The site on this target posed a mixed chemical problem: aromatic and aliphatic side chains lay beside an aspartate and exposed backbone groups, so a binder had to cover nonpolar surface while supplying partners for the polar atoms it buried. The target was an acetyltransferase (GNAT) domain-containing protein from Paenibacillus, possibly a single domain of it, and the binder was an antibody Fv. All structures described here, and every gain, loss or lack of change, were estimated by computation rather than measured.

Target sequence: MKPKWAVVLMSRLIKHAELHEAGIVLLTIREAFQEFEGKLIPQSGALRETEASIRGEIAEGGGAVIVWDGAEPIGAAVYSFKDSYLYIGRVSVKPAWRGKGIGREIMAYLEGFAVDSGCSETEVGVRLSIPGNVNFYAGMQYEVREHLFYPEGTDSWYVMRKRIV

Starting design: VH: DVKLVESGGGLVKLGGSLKLSCAASGFTVYYYRMSWVRQTPEKRLELVAVILAVRGKTYYPDTVKGRFTISRDNAQNTLYLQMSSLKSEDTALYYCARYTPGPDGYMDYWGQGTTLTVSS VL: DVVMTQTPLSLPVSLGDQASISCRSSQSLLLSNGNTVLHWYLQKPGQSPKLLIYKVSNRASGVPDRFSGSGSGTDFTLKISRVEAEDLGVYFCSQSLRYSTTFGGGTKLEIK

Folding the sequences together gives this model.
């Protein structure tokens, strides 16, 4: 008889997006961030992404990942390489799929990918006006490195980094 | 389905050169740490080359450093091992293998292997 | 490099026996993230190695529960509670610290 753990969670898969999948990445980001439309000043950069901006990220040495449940995209993130660290942004989980650890799965996957790509750290930007986000990343051992302010003076964010090696 | 298929093995004279290939399907080589592992006639397993994801930094043990070069062709989704200055000790069955992501990565898929025999 | 030492090199058994294989590393395999990077592979006759156990005690997909891994620090054990014919072959432990991987010398599990 096969062990029960062998049948658990085999349906969820994180994959790097191909260029033709940029639209899927975009729609997943929009669905996850739609709740913030009109509520943040300045507006979230996630809501200003276009298919062209996502294609540019994928084509120019960065990339994106899609979380798949079977054929359904349920989460996404984008990433870009700096000299010693991987920047991770637009971490998205569709509202119906939240509370299941998928955001942590995306981060763990990209942290491993960053190691495999020779990076020593990963970095996120965490907007302070969105409650709970700092605690989410701090719970994954991200540490605040810098506190930055938007030019409008209406909000701010943390640069948070995690040493992964 | 993930599949790795090695080819290019054969009989080579001492001091000769040979290039091995590993055709990958079911995943994109560019995004994974990839390796070549050889199995000697004594059945020992030895890592001989690693290439990192994306930026492609490479690592070699001292036994082959300077003689072996790992590389990849991302358009063909193919991994290579260029071997030169071959010694009798290089006679082995050569596998390509994929690591799972991250610092605690292990080799989750191996090919069938291709045999190199170095003759005097 | 991290040296991996397996014992025994040959392990003759009767079907249904328990089998136990030891693996020792020359240094700790514990990472700062709390994971221990000790893995086991099985190479059945005429086949390539296949993952059996990862990170000390986690069975790979499809591996039956008669296989168990244990240990910590530098000392590790693979056990098979009741050996079946499909379990015969050569078992290798390995470590994957950073970008380097080394293997134990192998243990051949064979019928008496």

Numbering runs sequentially along each chain. Binder residues are marked VH or VL, and unmarked residues belong to the target.

The starting model centered on the target helix bearing Asp116. That residue formed a salt bridge with VH Arg33 and hydrogen bonds with the backbones of VH Ala53 and VH Gly102, and VH Gly102 also bonded to the backbone of Gly112. VH Tyr31 lay against His16 and Phe113, and VH Val54 against Phe81 and Phe113. VH Arg55 rested on Phe81 and bonded to the backbone of Lys82 and Asp83, while VH Pro103 and VL Tyr99 met Val115. Each trial was compared with the incumbent, the best design up to that point.

In trial 1, VH R33H/L52H/A53T was predicted to be strongly deleterious. No reliable binding pose emerged. The swaps replaced the arginine paired with Asp116, a leucine that grazed Asp116, Ser117 and Gly118, and the alanine lying against the helix. Histidine is shorter than arginine and mostly uncharged, so loss of the salt bridge was a plausible cause, although the swaps could not be separated.

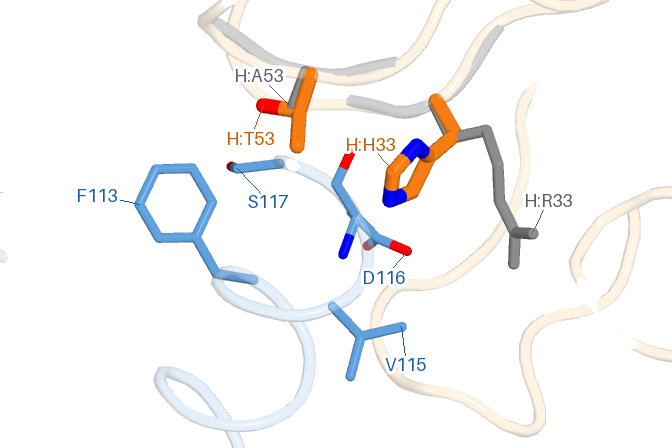
VH A53T and R33H, overlaid on the earlier pose near Phe113, Val115, Asp116 and Ser117, with old side chains in gray, new ones in orange and target residues in blue. Throughout, dashed lines are the polar contacts of just the one model drawn; only those that persist from model to model count as bonds in the text.

Trial 2 made the swap VL R59S, with a neutral predicted effect. Neither arginine nor serine at this CDR-L2 position made a lasting contact with the target, which probably explained the indifference. VH Arg33 lost its packing against Asp116, though not its salt bridge. The starting design remained the incumbent.

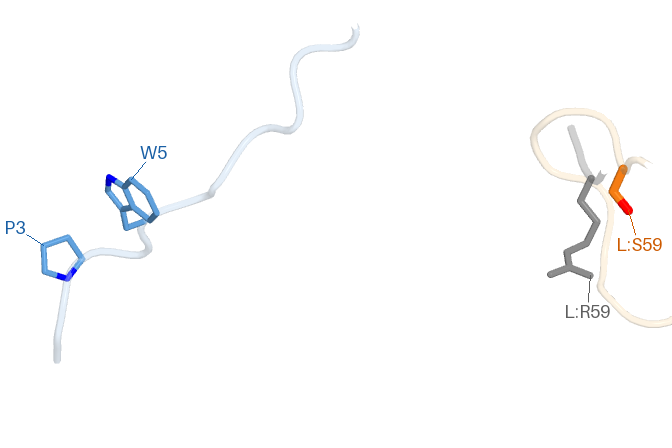
VL R59S, shown with the target's Pro3 and Trp5.

VH A53V, in trial 3, was predicted to be deleterious and was not kept. Valine preserved the backbone hydrogen bond with Asp116 and added contact with Phe113, but the pose shifted. VH Leu52 settled onto Asp116 and Ser117, while VH Arg33 stopped packing on Asp116 and VH Gly102 lost its bond to Gly112. The branched side chain seemed to gain its contact by displacing the rest of the interface.

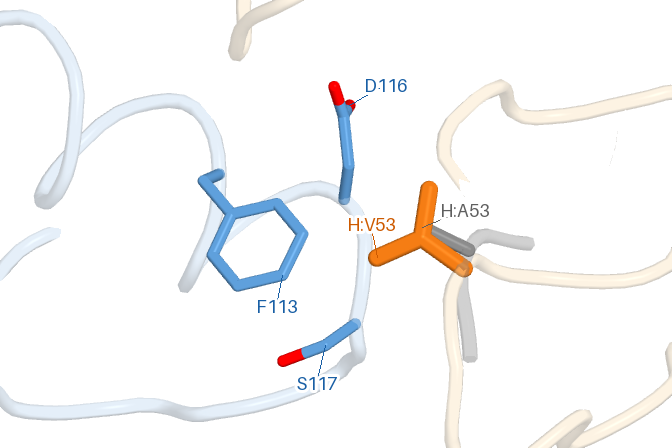
VH A53V beside Phe113, Asp116 and Ser117.

For VL R98L in trial 4, the prediction was beneficial. The CDR-L3 arginine had no stable partner on the target, whereas leucine reached Val165, the C-terminal residue. An aliphatic side chain suits a valine neighbor, and this contact probably outweighed the accompanying loss of the bond between VH Gly102 and Gly112. The variant became the incumbent.

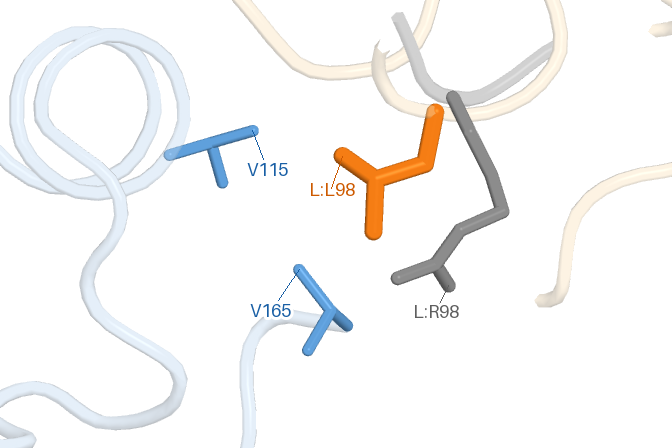
VL R98L with Val115 and Val165.

Trial 5 combined VH P101Y/P103V with VL S96K and was predicted to be beneficial. In CDR-H3, VH Pro101 had only brushed Asp116; tyrosine spread across Tyr109, Gly112, Phe113 and Asp116 and hydrogen-bonded to His16. VH Val103 kept the proline's contact with Val115 and extended to Val165. VL position 96 stayed off the target as either serine or lysine. Elsewhere, VH Ala53 no longer packed on Asp116, VH Arg55 left Phe81, and VL Tyr99 lost its bond to the Val115 backbone.

A flat ring can cover the surface left open by a helical glycine while its hydroxyl finds a polar partner, which made the tyrosine an attractive explanation, but no swap was tested alone. All three were carried forward.

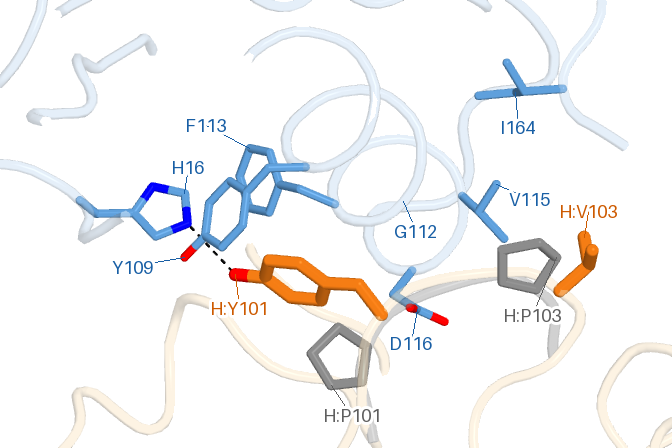
VH P101Y/P103V against His16, Tyr109, Gly112, Phe113, Val115, Asp116 and Val115's neighbor in space, Ile164.

In trial 6, VH Y101Q/V103A together with VL S61E was predicted to be strongly deleterious. The variant could not be placed on the target with confidence. Glutamine removed the ring that had covered the helix, and alanine shortened the side chain touching Val115 and Val165. VL Ser61 had made no steady contact, so the loss of nonpolar surface in CDR-H3 was the likelier cause.

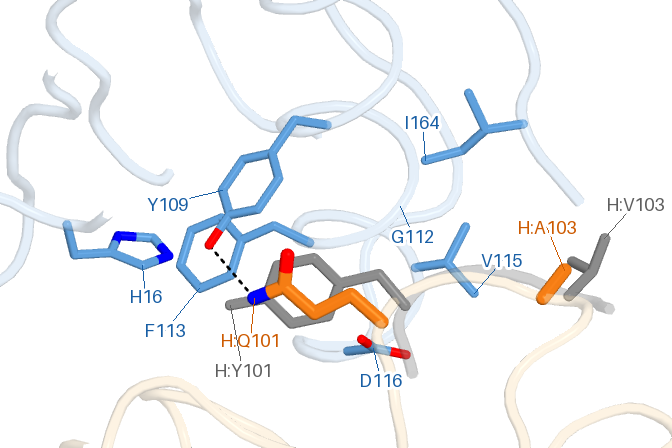
VH Y101Q/V103A with His16, Tyr109, Gly112, Phe113, Val115, Asp116 and Ile164.

A deleterious effect was predicted for VH Y31L in trial 7. Leucine in CDR-H1 still touched His16 and Phe113, as tyrosine had. VH Val54 gained contact with Ser117 and VL Gly62 formed a backbone hydrogen bond with Ala6, while VH Arg55 lost a bond to the Ser117 backbone. These changes did not clearly explain the result, though an aromatic ring may fit the histidine and phenylalanine rings better than an aliphatic group does.

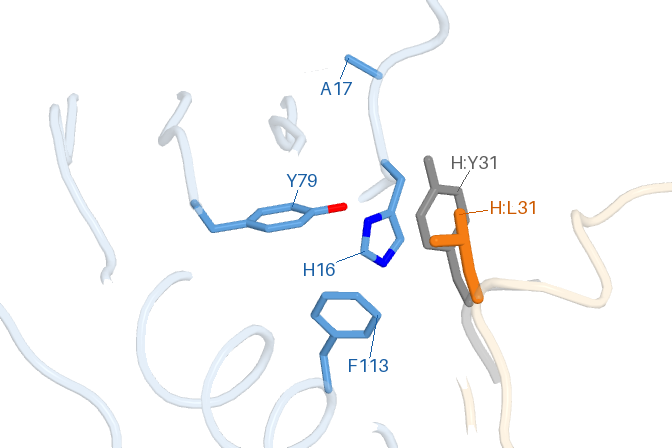
VH Y31L near His16, Ala17, Tyr79 and Phe113.

Trial 8 introduced VH G102E, which was predicted to be strongly deleterious. In the incumbent, the glycine's backbone bonded to both Gly112 and Asp116; glutamate held no steady contact at all. VH Val103 also lost Val165, and VH Arg55 lost its bond to Ser117. New contacts of VH Thr28 with Glu18, VH Ala53 with Phe113 and VH Arg55 with Phe81 did not compensate. Glycine presumably let the loop approach the helix closely, whereas glutamate brought both bulk and a negative charge toward Asp116.

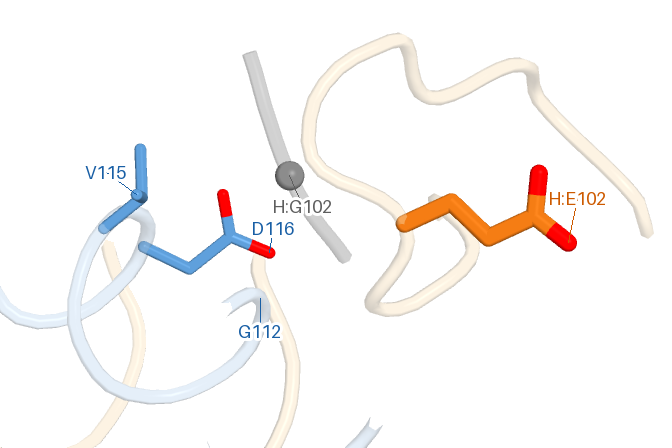
VH G102E beside Gly112, Val115 and Asp116.

VL L97N, in trial 9, was predicted to be beneficial and gave a new incumbent. Neither leucine nor asparagine engaged the target. The neighboring VL Leu98, however, regained its packing on Val165, which had not held steadily in the preceding incumbent. The swap may have acted indirectly through the shape of CDR-L3, though the contacts did not show how.

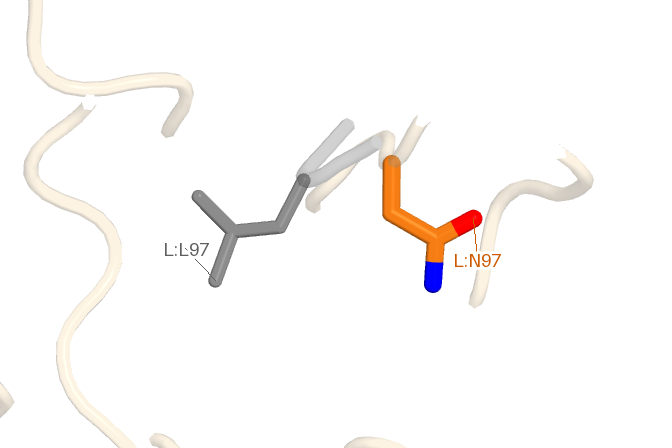
VL L97N, with no target residue close enough to be drawn.

In trial 10, the prediction for VH Y31P was strongly deleterious. No dependable pose remained. Proline removed the aromatic ring that lay against His16 and Phe113, and it also restricts the backbone and lacks an amide hydrogen. Together with the milder effect of leucine, this suggested that the position needed a sizable side chain, preferably aromatic, and perhaps an undistorted loop.

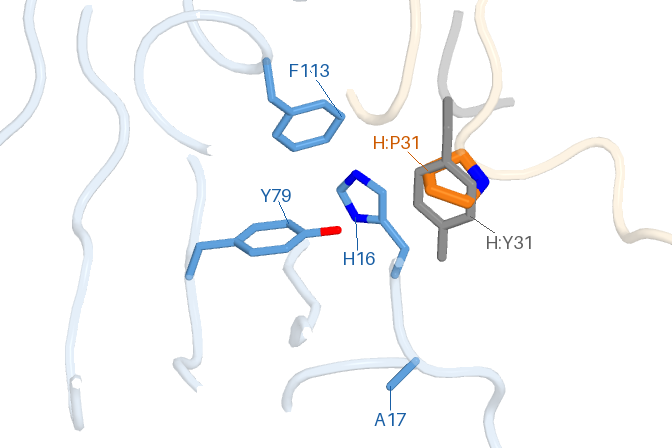
VH Y31P near His16, Ala17, Tyr79 and Phe113.

VH A53Y was predicted to be strongly deleterious in trial 11. The model no longer settled on a binding mode. Alanine had sat against Ser117 with its backbone bonded to Asp116, an arrangement that probably left no room for a ring. This agreed with the displacement seen with the smaller valine.

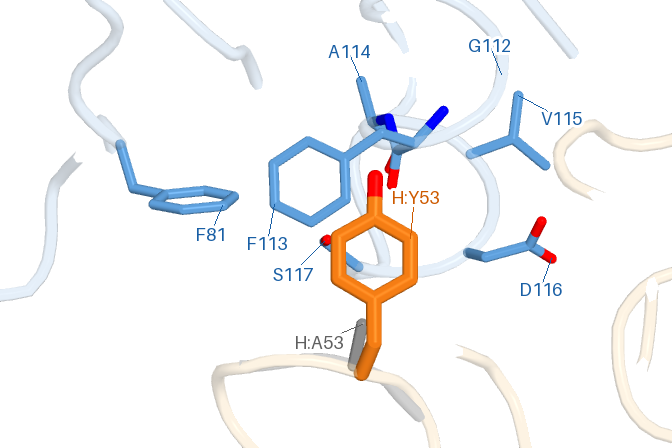
VH A53Y, overlaid on the earlier pose, with Phe81 and the stretch from Gly112 to Ser117.

Trial 12 joined VH A53V/Y101L with VL S32N, and the combination was predicted to be strongly deleterious. VH Val53 again added contact with Phe113 and kept its backbone bond. VH Leu101 touched the same helix residues as tyrosine but could not hydrogen-bond to His16, and VL position 32 stayed clear of the target. Because VH A53V had been unfavorable alone in an earlier design, the decline could not be assigned to the missing tyrosine, although both may have contributed.

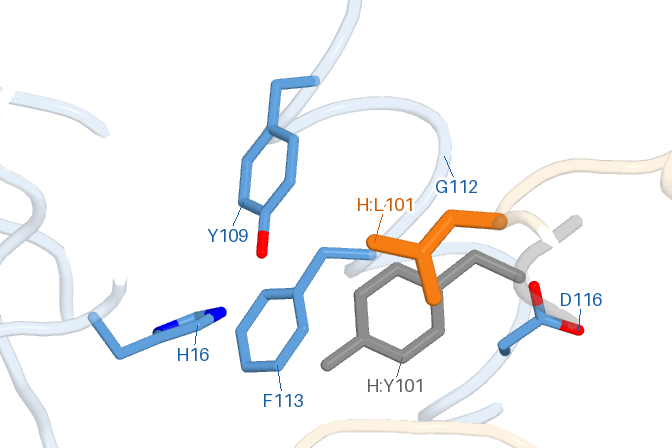
VH Y101L against His16, Tyr109, Gly112, Phe113 and Asp116.

For VH V54L/Y101S with VL L98F, in trial 13, a strongly deleterious effect was predicted. The pose became too uncertain to assign contacts. Serine was too small to cover the helix as tyrosine had, while the other swaps enlarged side chains already resting on Phe81 and Phe113 (VH Val54) and on Val165 (VL Leu98). Lost packing, crowding or both could have been responsible.

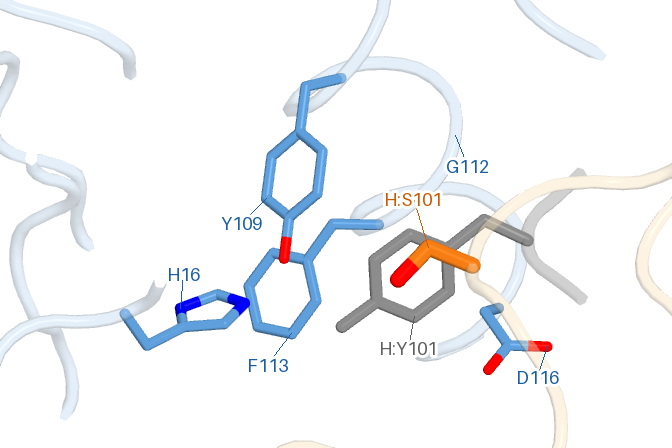
VH Y101S with His16, Tyr109, Gly112, Phe113 and Asp116.

In trial 14, VH A53E was predicted to be strongly deleterious. It yielded no credible pose. Glutamate would have placed a longer, acidic side chain where alanine's backbone bonded to Asp116. Charge repulsion may have contributed, but size was the feature shared by every replacement tried here.

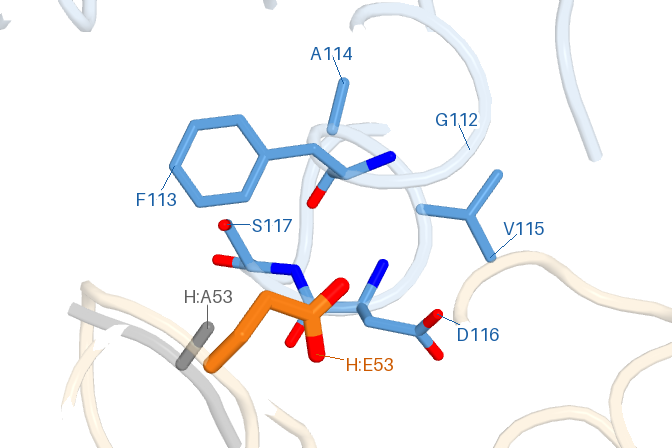
VH A53E, overlaid on the earlier pose, beside the stretch from Gly112 to Ser117.

Trial 15 tested VH R33S/R55L/G102E, which was predicted to be strongly deleterious. The binder could not be positioned reliably. Serine could not form the salt bridge with Asp116, leucine could not replace the arginine's hydrogen bonds to the Lys82 and Asp83 backbone, and glutamate took the place of the glycine bonded to the helix. VH G102E had been very unfavorable by itself, so the cost of losing either arginine remained unresolved.

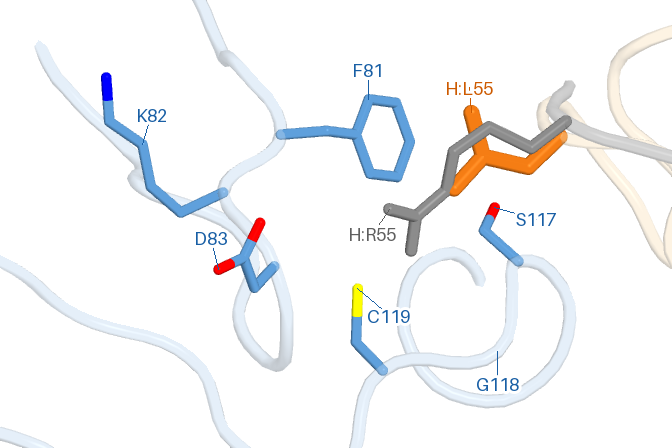
VH R55L, overlaid on the earlier pose, with Phe81, Lys82, Asp83, Ser117, Gly118 and Cys119.

The best design overall was the incumbent from trial 9, carrying VH P101Y/P103V and VL S96K/L97N/R98L. It was predicted to be far better than the starting design, and its interface was modelled with confidence.

Final design: VH: DVKLVESGGGLVKLGGSLKLSCAASGFTVYYYRMSWVRQTPEKRLELVAVILAVRGKTYYPDTVKGRFTISRDNAQNTLYLQMSSLKSEDTALYYCARYTYGVDGYMDYWGQGTTLTVSS VL: DVVMTQTPLSLPVSLGDQASISCRSSQSLLLSNGNTVLHWYLQKPGQSPKLLIYKVSNRASGVPDRFSGSGSGTDFTLKISRVEAEDLGVYFCSQKNLYSTTFGGGTKLEIK

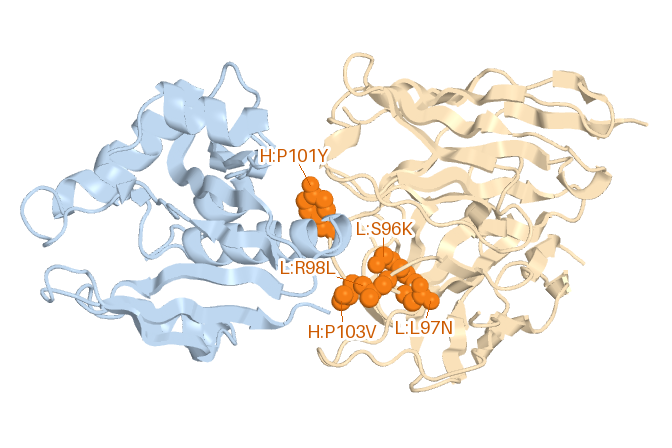
The whole final complex, with the target in pale blue, the binder in pale orange and the side chains that differ from the start as orange spheres.

Taken together, the predictions favored a binder that lay close against the helix from Gly112 to Ser117. Alanine at VH 53 and glycine at VH 102 allowed backbone hydrogen bonding there, and VH Arg33 supplied the countercharge for Asp116. Around this center they favored tyrosine at VH 31 and VH 101 against His16 and Phe113, with aliphatic side chains at VH 103 for Val115 and Val165 and at VL 98 for Val165, supported by asparagine at VL 97. VH Val54 on Phe81 and Phe113 and VH Arg55 on the Lys82 and Asp83 backbone completed the interface. The preferences at VH 33, 54, 55, 101 and 103 rested on modelled contacts and combined swaps, and so were less certain. The predictions argued against added bulk at VH 53, acidic side chains near Asp116, and replacing either tyrosine with a smaller, nonaromatic residue.